# Binding a Tsi6 domain: a greasy patch with charged edges

The target is a Tsi6 domain-containing protein from Gammaproteobacteria. The site in play poses a mixed chemical problem. Its middle offers small and greasy residues, among them G63, I64, A71, P73 and L76. Around them sit charges of both signs: acidic E77, E80, D83, D90 and D92, and basic R58, R68 and K79. A binder has to bury grease in the middle without leaving charges poorly matched at the rim.

Target sequence: MDYRMLAECSDTAIKKIFQQINDEGSSEVLESIKQQMIFIRDNALEGKNPALALEAGRQFTYGILASREFASPKELELKEYIDKVSRVLDDD

The starting point is a minibinder of 92 residues, mostly helical, with a short strand segment that also meets the target.

Starting design: SERERYRRLIAEKRSQLERSREAAARGDLEAMLEVFAEMIGGSQAARAILRAVREGTPVILPGDFEVTSAESAKEFILLLFRLFERTVKRME

Predicted starting complex, target first:
Amino acid sequence: MDYRMLAECSDTAIKKIFQQINDEGSSEVLESIKQQMIFIRDNALEGKNPALALEAGRQFTYGILASREFASPKELELKEYIDKVSRVLDDD
Amino acid sequence: SERERYRRLIAEKRSQLERSREAAARGDLEAMLEVFAEMIGGSQAARAILRAVREGTPVILPGDFEVTSAESAKEFILLLFRLFERTVKRME
């Protein structure tokens, strides 16, 4: 796993979430996704696999949340940044 | 252009929706998981679901939905497909 790339793309996603909140308002969904991106970035900065840092039986939910909630043009753009984080996470 | 990019993203979501219906109609869990992974932009949750079905080790998903079998996995994925459909209908 490329931890430097993971930290960079998750940090970018966090900034895009702030931008989304400023543009279209906050929500519980956006706050949850933001916290998950922060968790991923902080673990990546320490060279730790964020998927392994989760409590047993838990999974990241941000992809599920985005797929069912994001419809506006700006929301779909944000999903592309989130999906980049997922691609880095998937790269064993 | 930004408008052209948005139309492309919508077309991808509509293609995913069509393929979700086809996989669900066949009852093909692995095909359903493949479309699910595309919808959410990553394979971590799909891998966890498949592992849970194969090993009987529970995975907890949004809404405190517990997946332990092929049947519960299909039930959860079908729910996401319905919510995804609602979201795609909200796109321009």

Everything here, structures and outcomes alike, comes from computational models; no effect has been tested at the bench. Each candidate carries two mutations and is compared with the current lead.

## 1. M39I and Q44R

In what direction, if any, would M39I and Q44R together move binding to the target?

Prediction: Upward, plainly. Both mutations are carried forward.

Position 39 is on the binder's helix 2, where its backbone hydrogen-bonds to target K79 before and after the change. Position 44 is on helix 3. Q44 hydrogen-bonds to D90 and to the backbone of L89; R44 keeps the L89 bond, lies against A51 and L89, and forms salt bridges with D90 and D92. A positive charge probably suits this acidic corner, though M39I could share the credit.

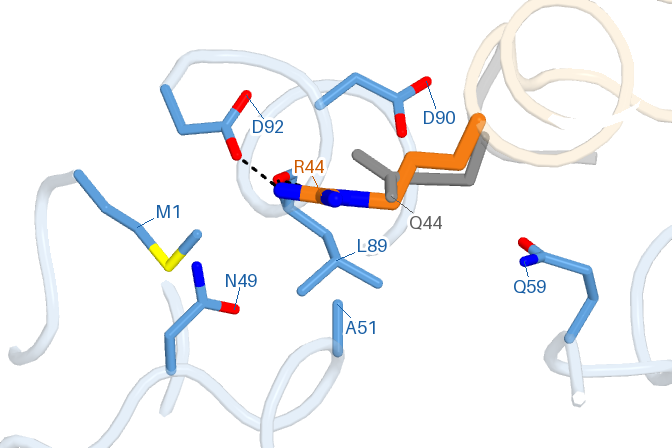
Close-up of Q44R, with the old side chain gray, the new one orange, and target residues including A51, L89, D90 and D92 in blue. In every panel, a dashed line is a polar contact in that particular model; the text follows the consensus of the predictions, so the two can differ.

## 2. K13D and I40S

If K13D and I40S were made, would binding to the target suffer?

Prediction: Yes, severely. The lead stays as it was.

In the lead, K13 on helix 1 sits near target K79, a like-charge pairing, while I40 on helix 2 packs against G63 and I64. The model of this candidate is too uncertain to show what replaces those contacts. One likely factor is I40S, which puts a small polar group where grease met grease. Reversing the charge at 13 brings no visible rescue.

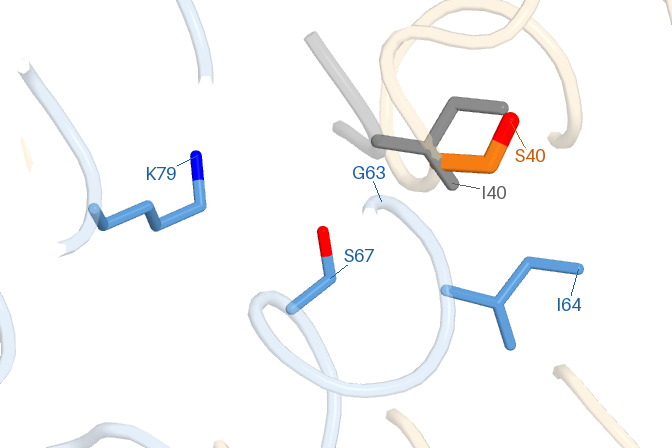
Close-up of I40S, with target residues G63, I64, S67 and K79.

## 3. G41S and I60Q

Which direction does the affinity for the target move with G41S and I60Q?

Prediction: Downward, plainly. Neither mutation is kept.

G41, in a loop, hardly meets the target; S41 gains hydrogen bonds to K79 and D83. On strand 1, I60 pairs backbone to backbone with G57 and packs on G57 and R58. Q60 keeps the pairing but loses the packing. Nearby, the binder's D64 also loses its salt bridge with R58. The new polar contacts at 41 apparently don't make up for the losses around the strand.

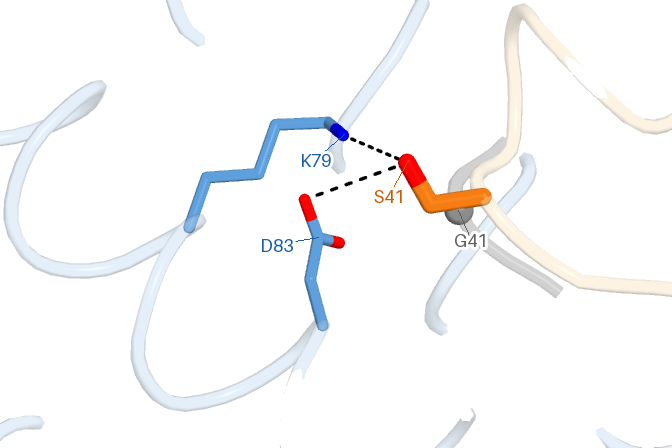
Close-up of G41S, with target residues K79 and D83.

## 4. I39S and A48Y

Do I39S and A48Y cost us anything in binding to the target?

Prediction: Yes, a great deal of binding is lost. The lead is unchanged.

I39 touches K79 through its backbone, and A48 on helix 3 packs against Q59. No trustworthy arrangement emerges for the new pair, so the contacts can't explain the fall. Serine is smaller and more polar than isoleucine, and tyrosine far bulkier than alanine; either swap could be to blame.

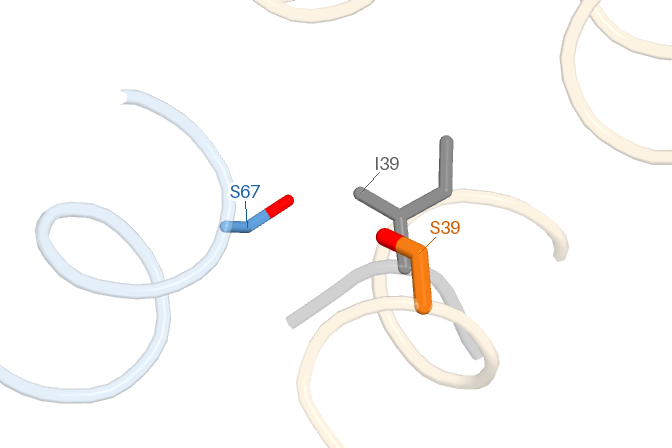
Close-up of I39S, with target residue S67.

## 5. L9H and R44K

Does binding survive L9H and R44K intact?

Prediction: Yes, roughly intact. With no gain, the lead stays.

L9 on helix 1 packs on L76 and E80. H9 keeps both contacts and adds a hydrogen bond to E80. At 44, lysine holds on to the salt bridge with D92, the packing on A51 and L89, and the bond to the L89 backbone, but gives up the salt bridge with D90. Keeping the positive charge may be why little changes.

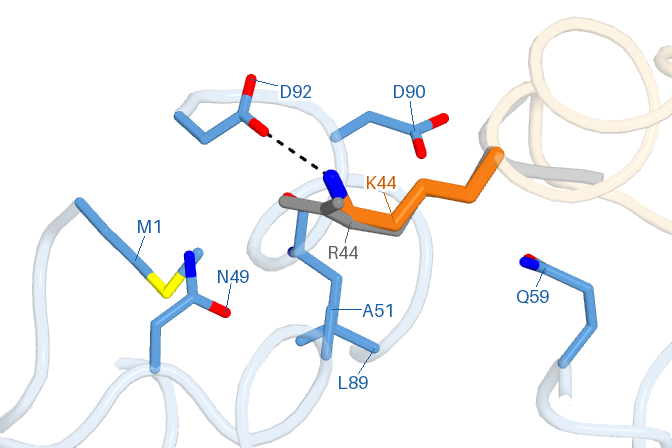
Close-up of R44K, with target residues including A51, L89, D90 and D92.

## 6. L9Q and A45L

In what direction, if any, would L9Q and A45L move binding to the target?

Prediction: No clear direction; it stays about level. The lead remains in place.

Q9 still packs on L76 and swaps its packing on E80 for a hydrogen bond. On helix 3, A45 scarcely reaches Q59, whereas L45 packs on Q59 and I64. Against that, S43 loses its side-chain hydrogen bond to D90 and A48 its packing on Q59. Gains and losses seem to offset each other.

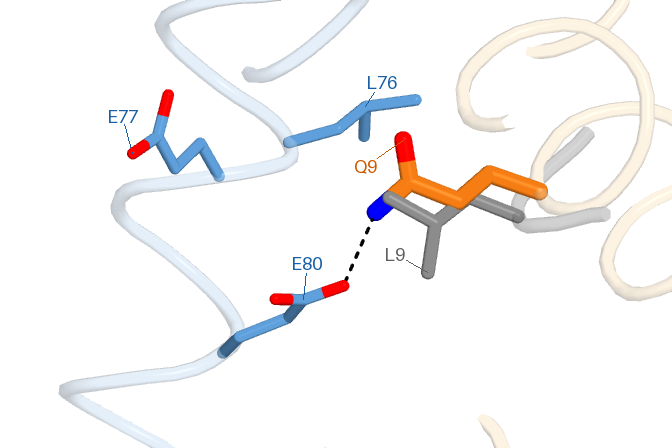
Close-up of L9Q, with target residues L76, E77 and E80.

## 7. P62A and G63D

If P62A and G63D were made, would binding to the target suffer?

Prediction: No, binding would plainly improve. Both mutations join the lead.

Position 62 is on strand 1, and alanine packs on target T61 and I64 just as proline did. The binder's G63, in the adjoining loop, has no steady partner; D63 forms a salt bridge with target R68. That new pairing of opposite charges is the clearest visible gain, but the two mutations were not separated.

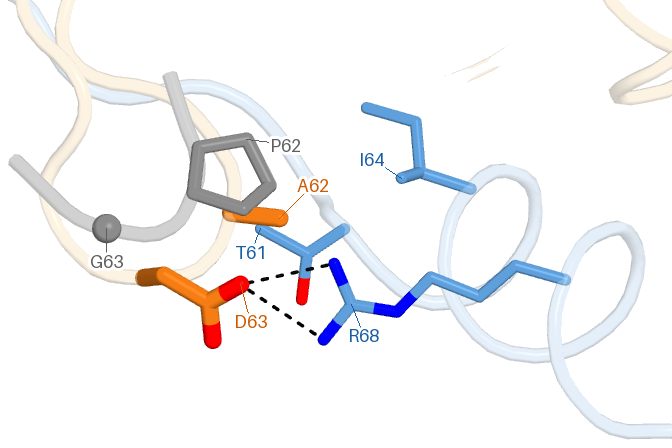
Close-up of P62A and G63D, with target residues T61, I64 and R68.

## 8. I60Q and M91V

Which direction does the affinity for the target move with I60Q and M91V?

Prediction: Downward, plainly. The lead holds its place.

I60Q returns with a different partner. Q60 keeps its backbone pairing with G57 and its packing on R58, but the pairing with Q59 goes. M91, in the loop near the binder's end, packs on A71 and L76; the shorter V91 reaches only A71. V59 and A62 also lose packing nearby. The weakened strand contacts are a plausible cause, with M91V a possible contributor.

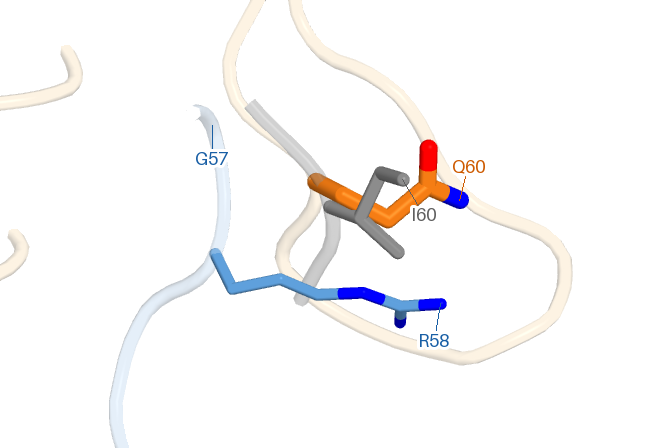
Close-up of I60Q, with target residues G57 and R58.

## 9. V59A and M91N

Do V59A and M91N cost us anything in binding to the target?

Prediction: No real cost; binding about holds. The lead is not replaced.

V59 on strand 1 packs on Q59, and the smaller A59 loses that contact. N91 trades the greasy contacts of M91 for a hydrogen bond to the backbone of A71. Elsewhere, R8 gains a salt bridge with E80 while T87 loses contacts with R68 and A71. New polar contacts may balance the lost packing.

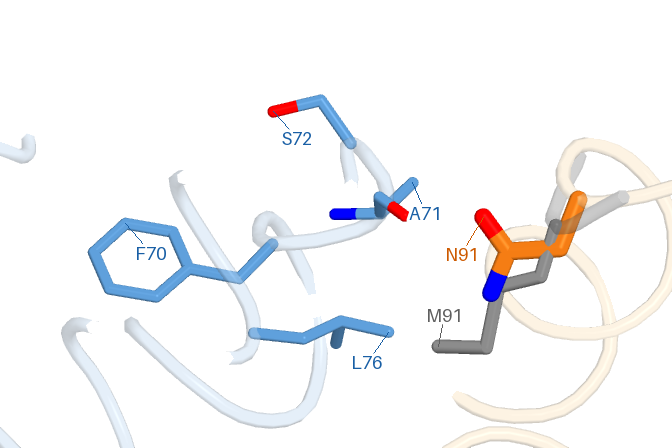
Close-up of M91N, with target residues F70, A71, S72 and L76.

## 10. Y6D and L80Y

Does binding survive Y6D and L80Y intact?

Prediction: Yes, about intact. The lead carries on unchanged.

Y6 on helix 1 hydrogen-bonds to the backbone of A71 and packs on P73 and L76; D6 keeps only the P73 contact. On helix 4, L80 barely meets the target, while Y80 packs on I64 and hydrogen-bonds to S67. The gain at 80 may cover the loss at 6, but the pair can't show either effect alone.

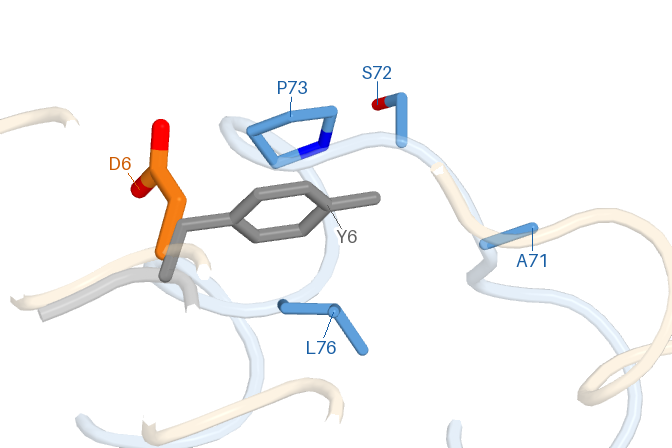
Close-up of Y6D, with target residues A71, S72, P73 and L76.

## 11. L9W and G41Q

In what direction, if any, would L9W and G41Q move binding to the target?

Prediction: Downward, plainly. Both mutations are dropped.

W9 touches more than L9 did: it packs on L76, E77 and E80 and hydrogen-bonds to E80. Q41 packs on D83 and makes a backbone hydrogen bond to S86. Yet I39 loses its backbone bond to K79, and F84 its packing on S67. The added bulk may disturb neighboring contacts, though which mutation is responsible is unclear.

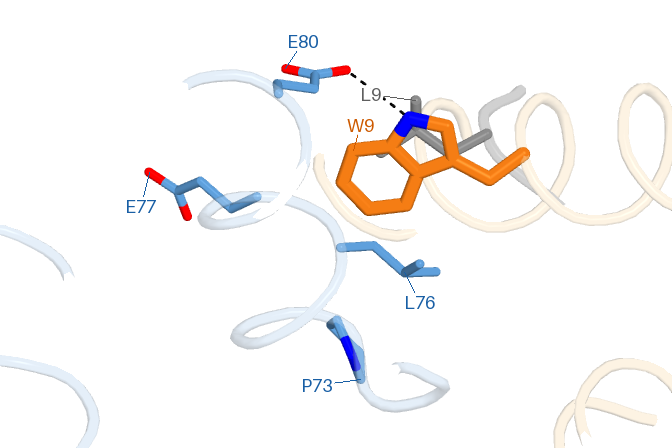
Close-up of L9W, with target residues P73, L76, E77 and E80.

## 12. L80F and F84Y

If L80F and F84Y were made, would binding to the target suffer?

Prediction: No, it would hold about steady. The lead stays.

Both positions lie on helix 4. F80 packs on I64 and S67, which L80 hardly reached, and Y84 packs on S67 as F84 did. L9 loses its contact with E80. Keeping an aromatic ring at 84 probably helps preserve that spot.

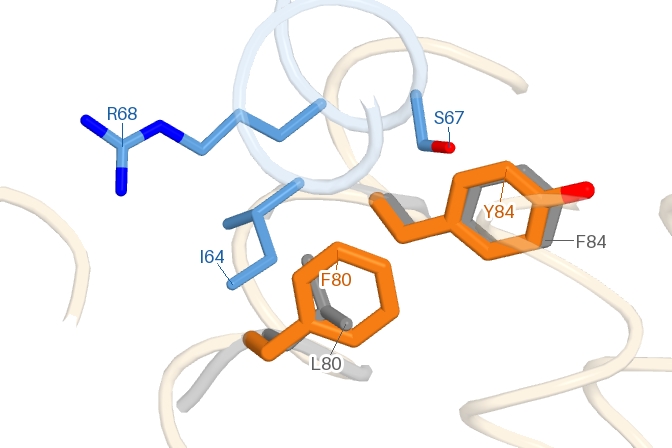
Close-up of L80F and F84Y, with target residues I64, S67 and R68.

## 13. I40M and R44N

Which direction does the affinity for the target move with I40M and R44N?

Prediction: Downward, plainly. The lead keeps I40 and R44.

M40 still packs on G63 and I64. N44, shorter and uncharged, loses the salt bridge with D92, the packing on A51 and L89, and the bond to the L89 backbone; only a backbone hydrogen bond to D90 appears. Losing the positive charge is the likelier reason, but I40M remains a possible factor.

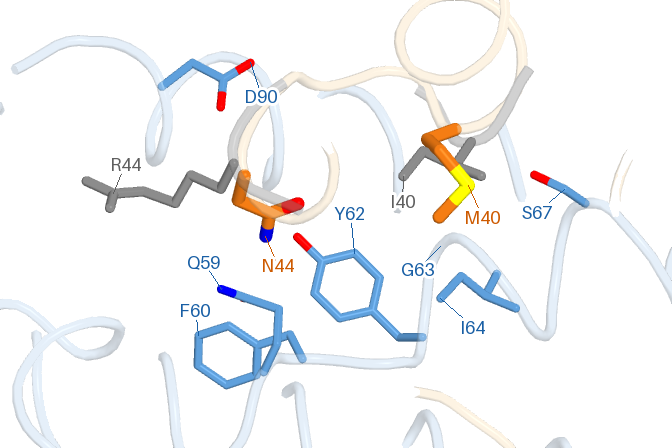
Close-up of R44N and I40M, with target residues including Q59, G63, I64 and D90.

## 14. Y6F and I77L

Do Y6F and I77L cost us anything in binding to the target?

Prediction: No appreciable cost; binding about holds. The lead is kept.

F6 retains the packing on P73 and L76 but, without tyrosine's hydroxyl, loses the hydrogen bond to the A71 backbone. Position 77, on helix 4, has no steady target contact with either residue. That single hydrogen bond seems to matter little here.

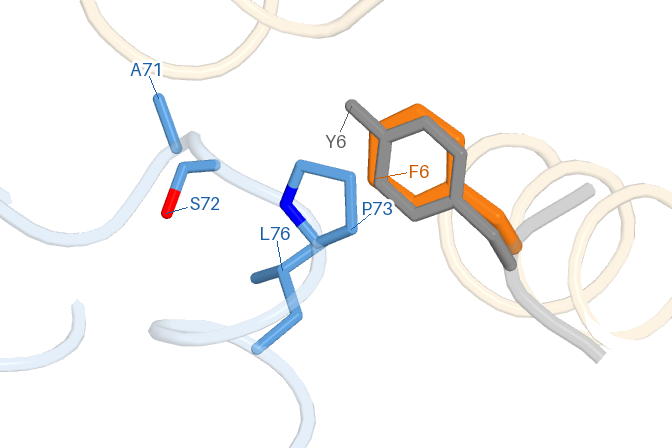
Close-up of Y6F, with target residues A71, S72, P73 and L76.

## 15. R47Y and L80F

Does binding survive R47Y and L80F intact?

Prediction: Yes, about intact. The lead does not change.

R47 on helix 3 only grazes D90, and Y47 has no steady contact, so little is given up. F80 again packs on I64 and S67, while F84 loses its contact with S67. The aromatic ring at 80 may simply replace one contact with another.

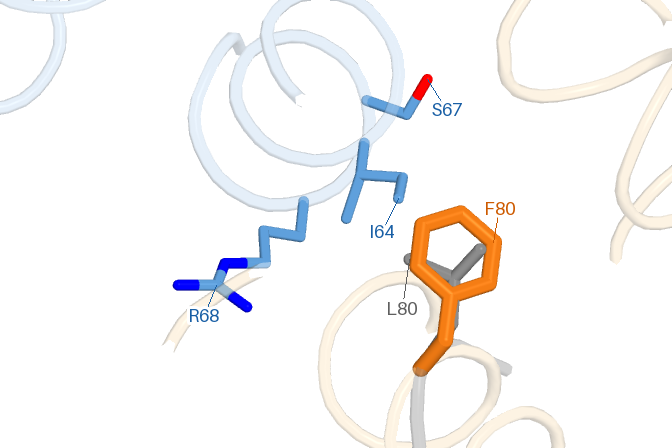
Close-up of L80F, with target residues I64, S67 and R68.

## 16. F36E and F84A

In what direction, if any, would F36E and F84A move binding to the target?

Prediction: Downward, by a wide margin. The lead stands.

F36 on helix 2 packs on I64, and F84 packs on S67. E36 forms a salt bridge with R68 instead, and A84 barely touches R68. Two aromatic contacts vanish together, and the new charge pair apparently can't repay them. The share of each mutation is unknown.

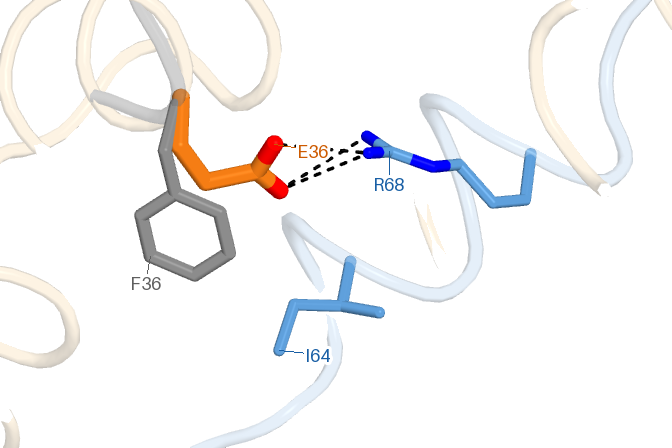
Close-up of F36E, with target residues I64 and R68.

## The final design

The overall best is the lead from candidate 7, carrying M39I, Q44R, P62A and G63D. It is predicted to bind plainly better than the start, and its modelled interface is confident.

Final design: SERERYRRLIAEKRSQLERSREAAARGDLEAMLEVFAEIIGGSRAARAILRAVREGTPVILADDFEVTSAESAKEFILLLFRLFERTVKRME

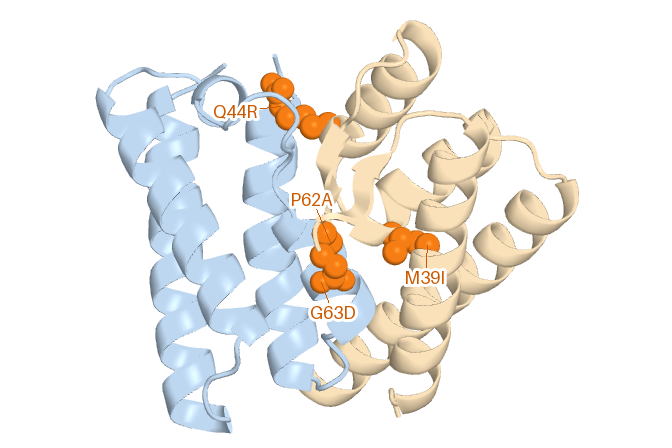
The whole final complex, with the target pale blue, the binder pale orange, and the side chains that differ from the start as orange spheres.

## What this target wants from a binder

The predictions favor a greasy center. Around target I64, F36 and I40 supply it, and polar replacements there appear only in candidates that fall far. Position 60 gives the most repeated signal: I60Q weakens predicted binding with two different partners, so isoleucine looks best on that strand. An aromatic residue at 84 also seems wise, since tyrosine is tolerated and alanine appears in a steep loss.

Charge belongs at the rim, matched to its surroundings. Position 44 favors a long, positive side chain facing D90 and D92: arginine and lysine do well, asparagine does not. An acid at 63 can pair with R68.

Some positions look forgiving. Position 6 accepts aspartate or phenylalanine, and 80 accepts aromatics, at least with the partners tried. Position 9 takes histidine or glutamine, but tryptophan came with a loss.

The predictions advise against polar swaps in the greasy center and against loss of the positive charge at 44. They also urge caution with side chains added at G41 and with serine at 39 or tyrosine at 48, though none of these was tested alone. Extra contacts are no guarantee: several candidates gain them and still fall behind.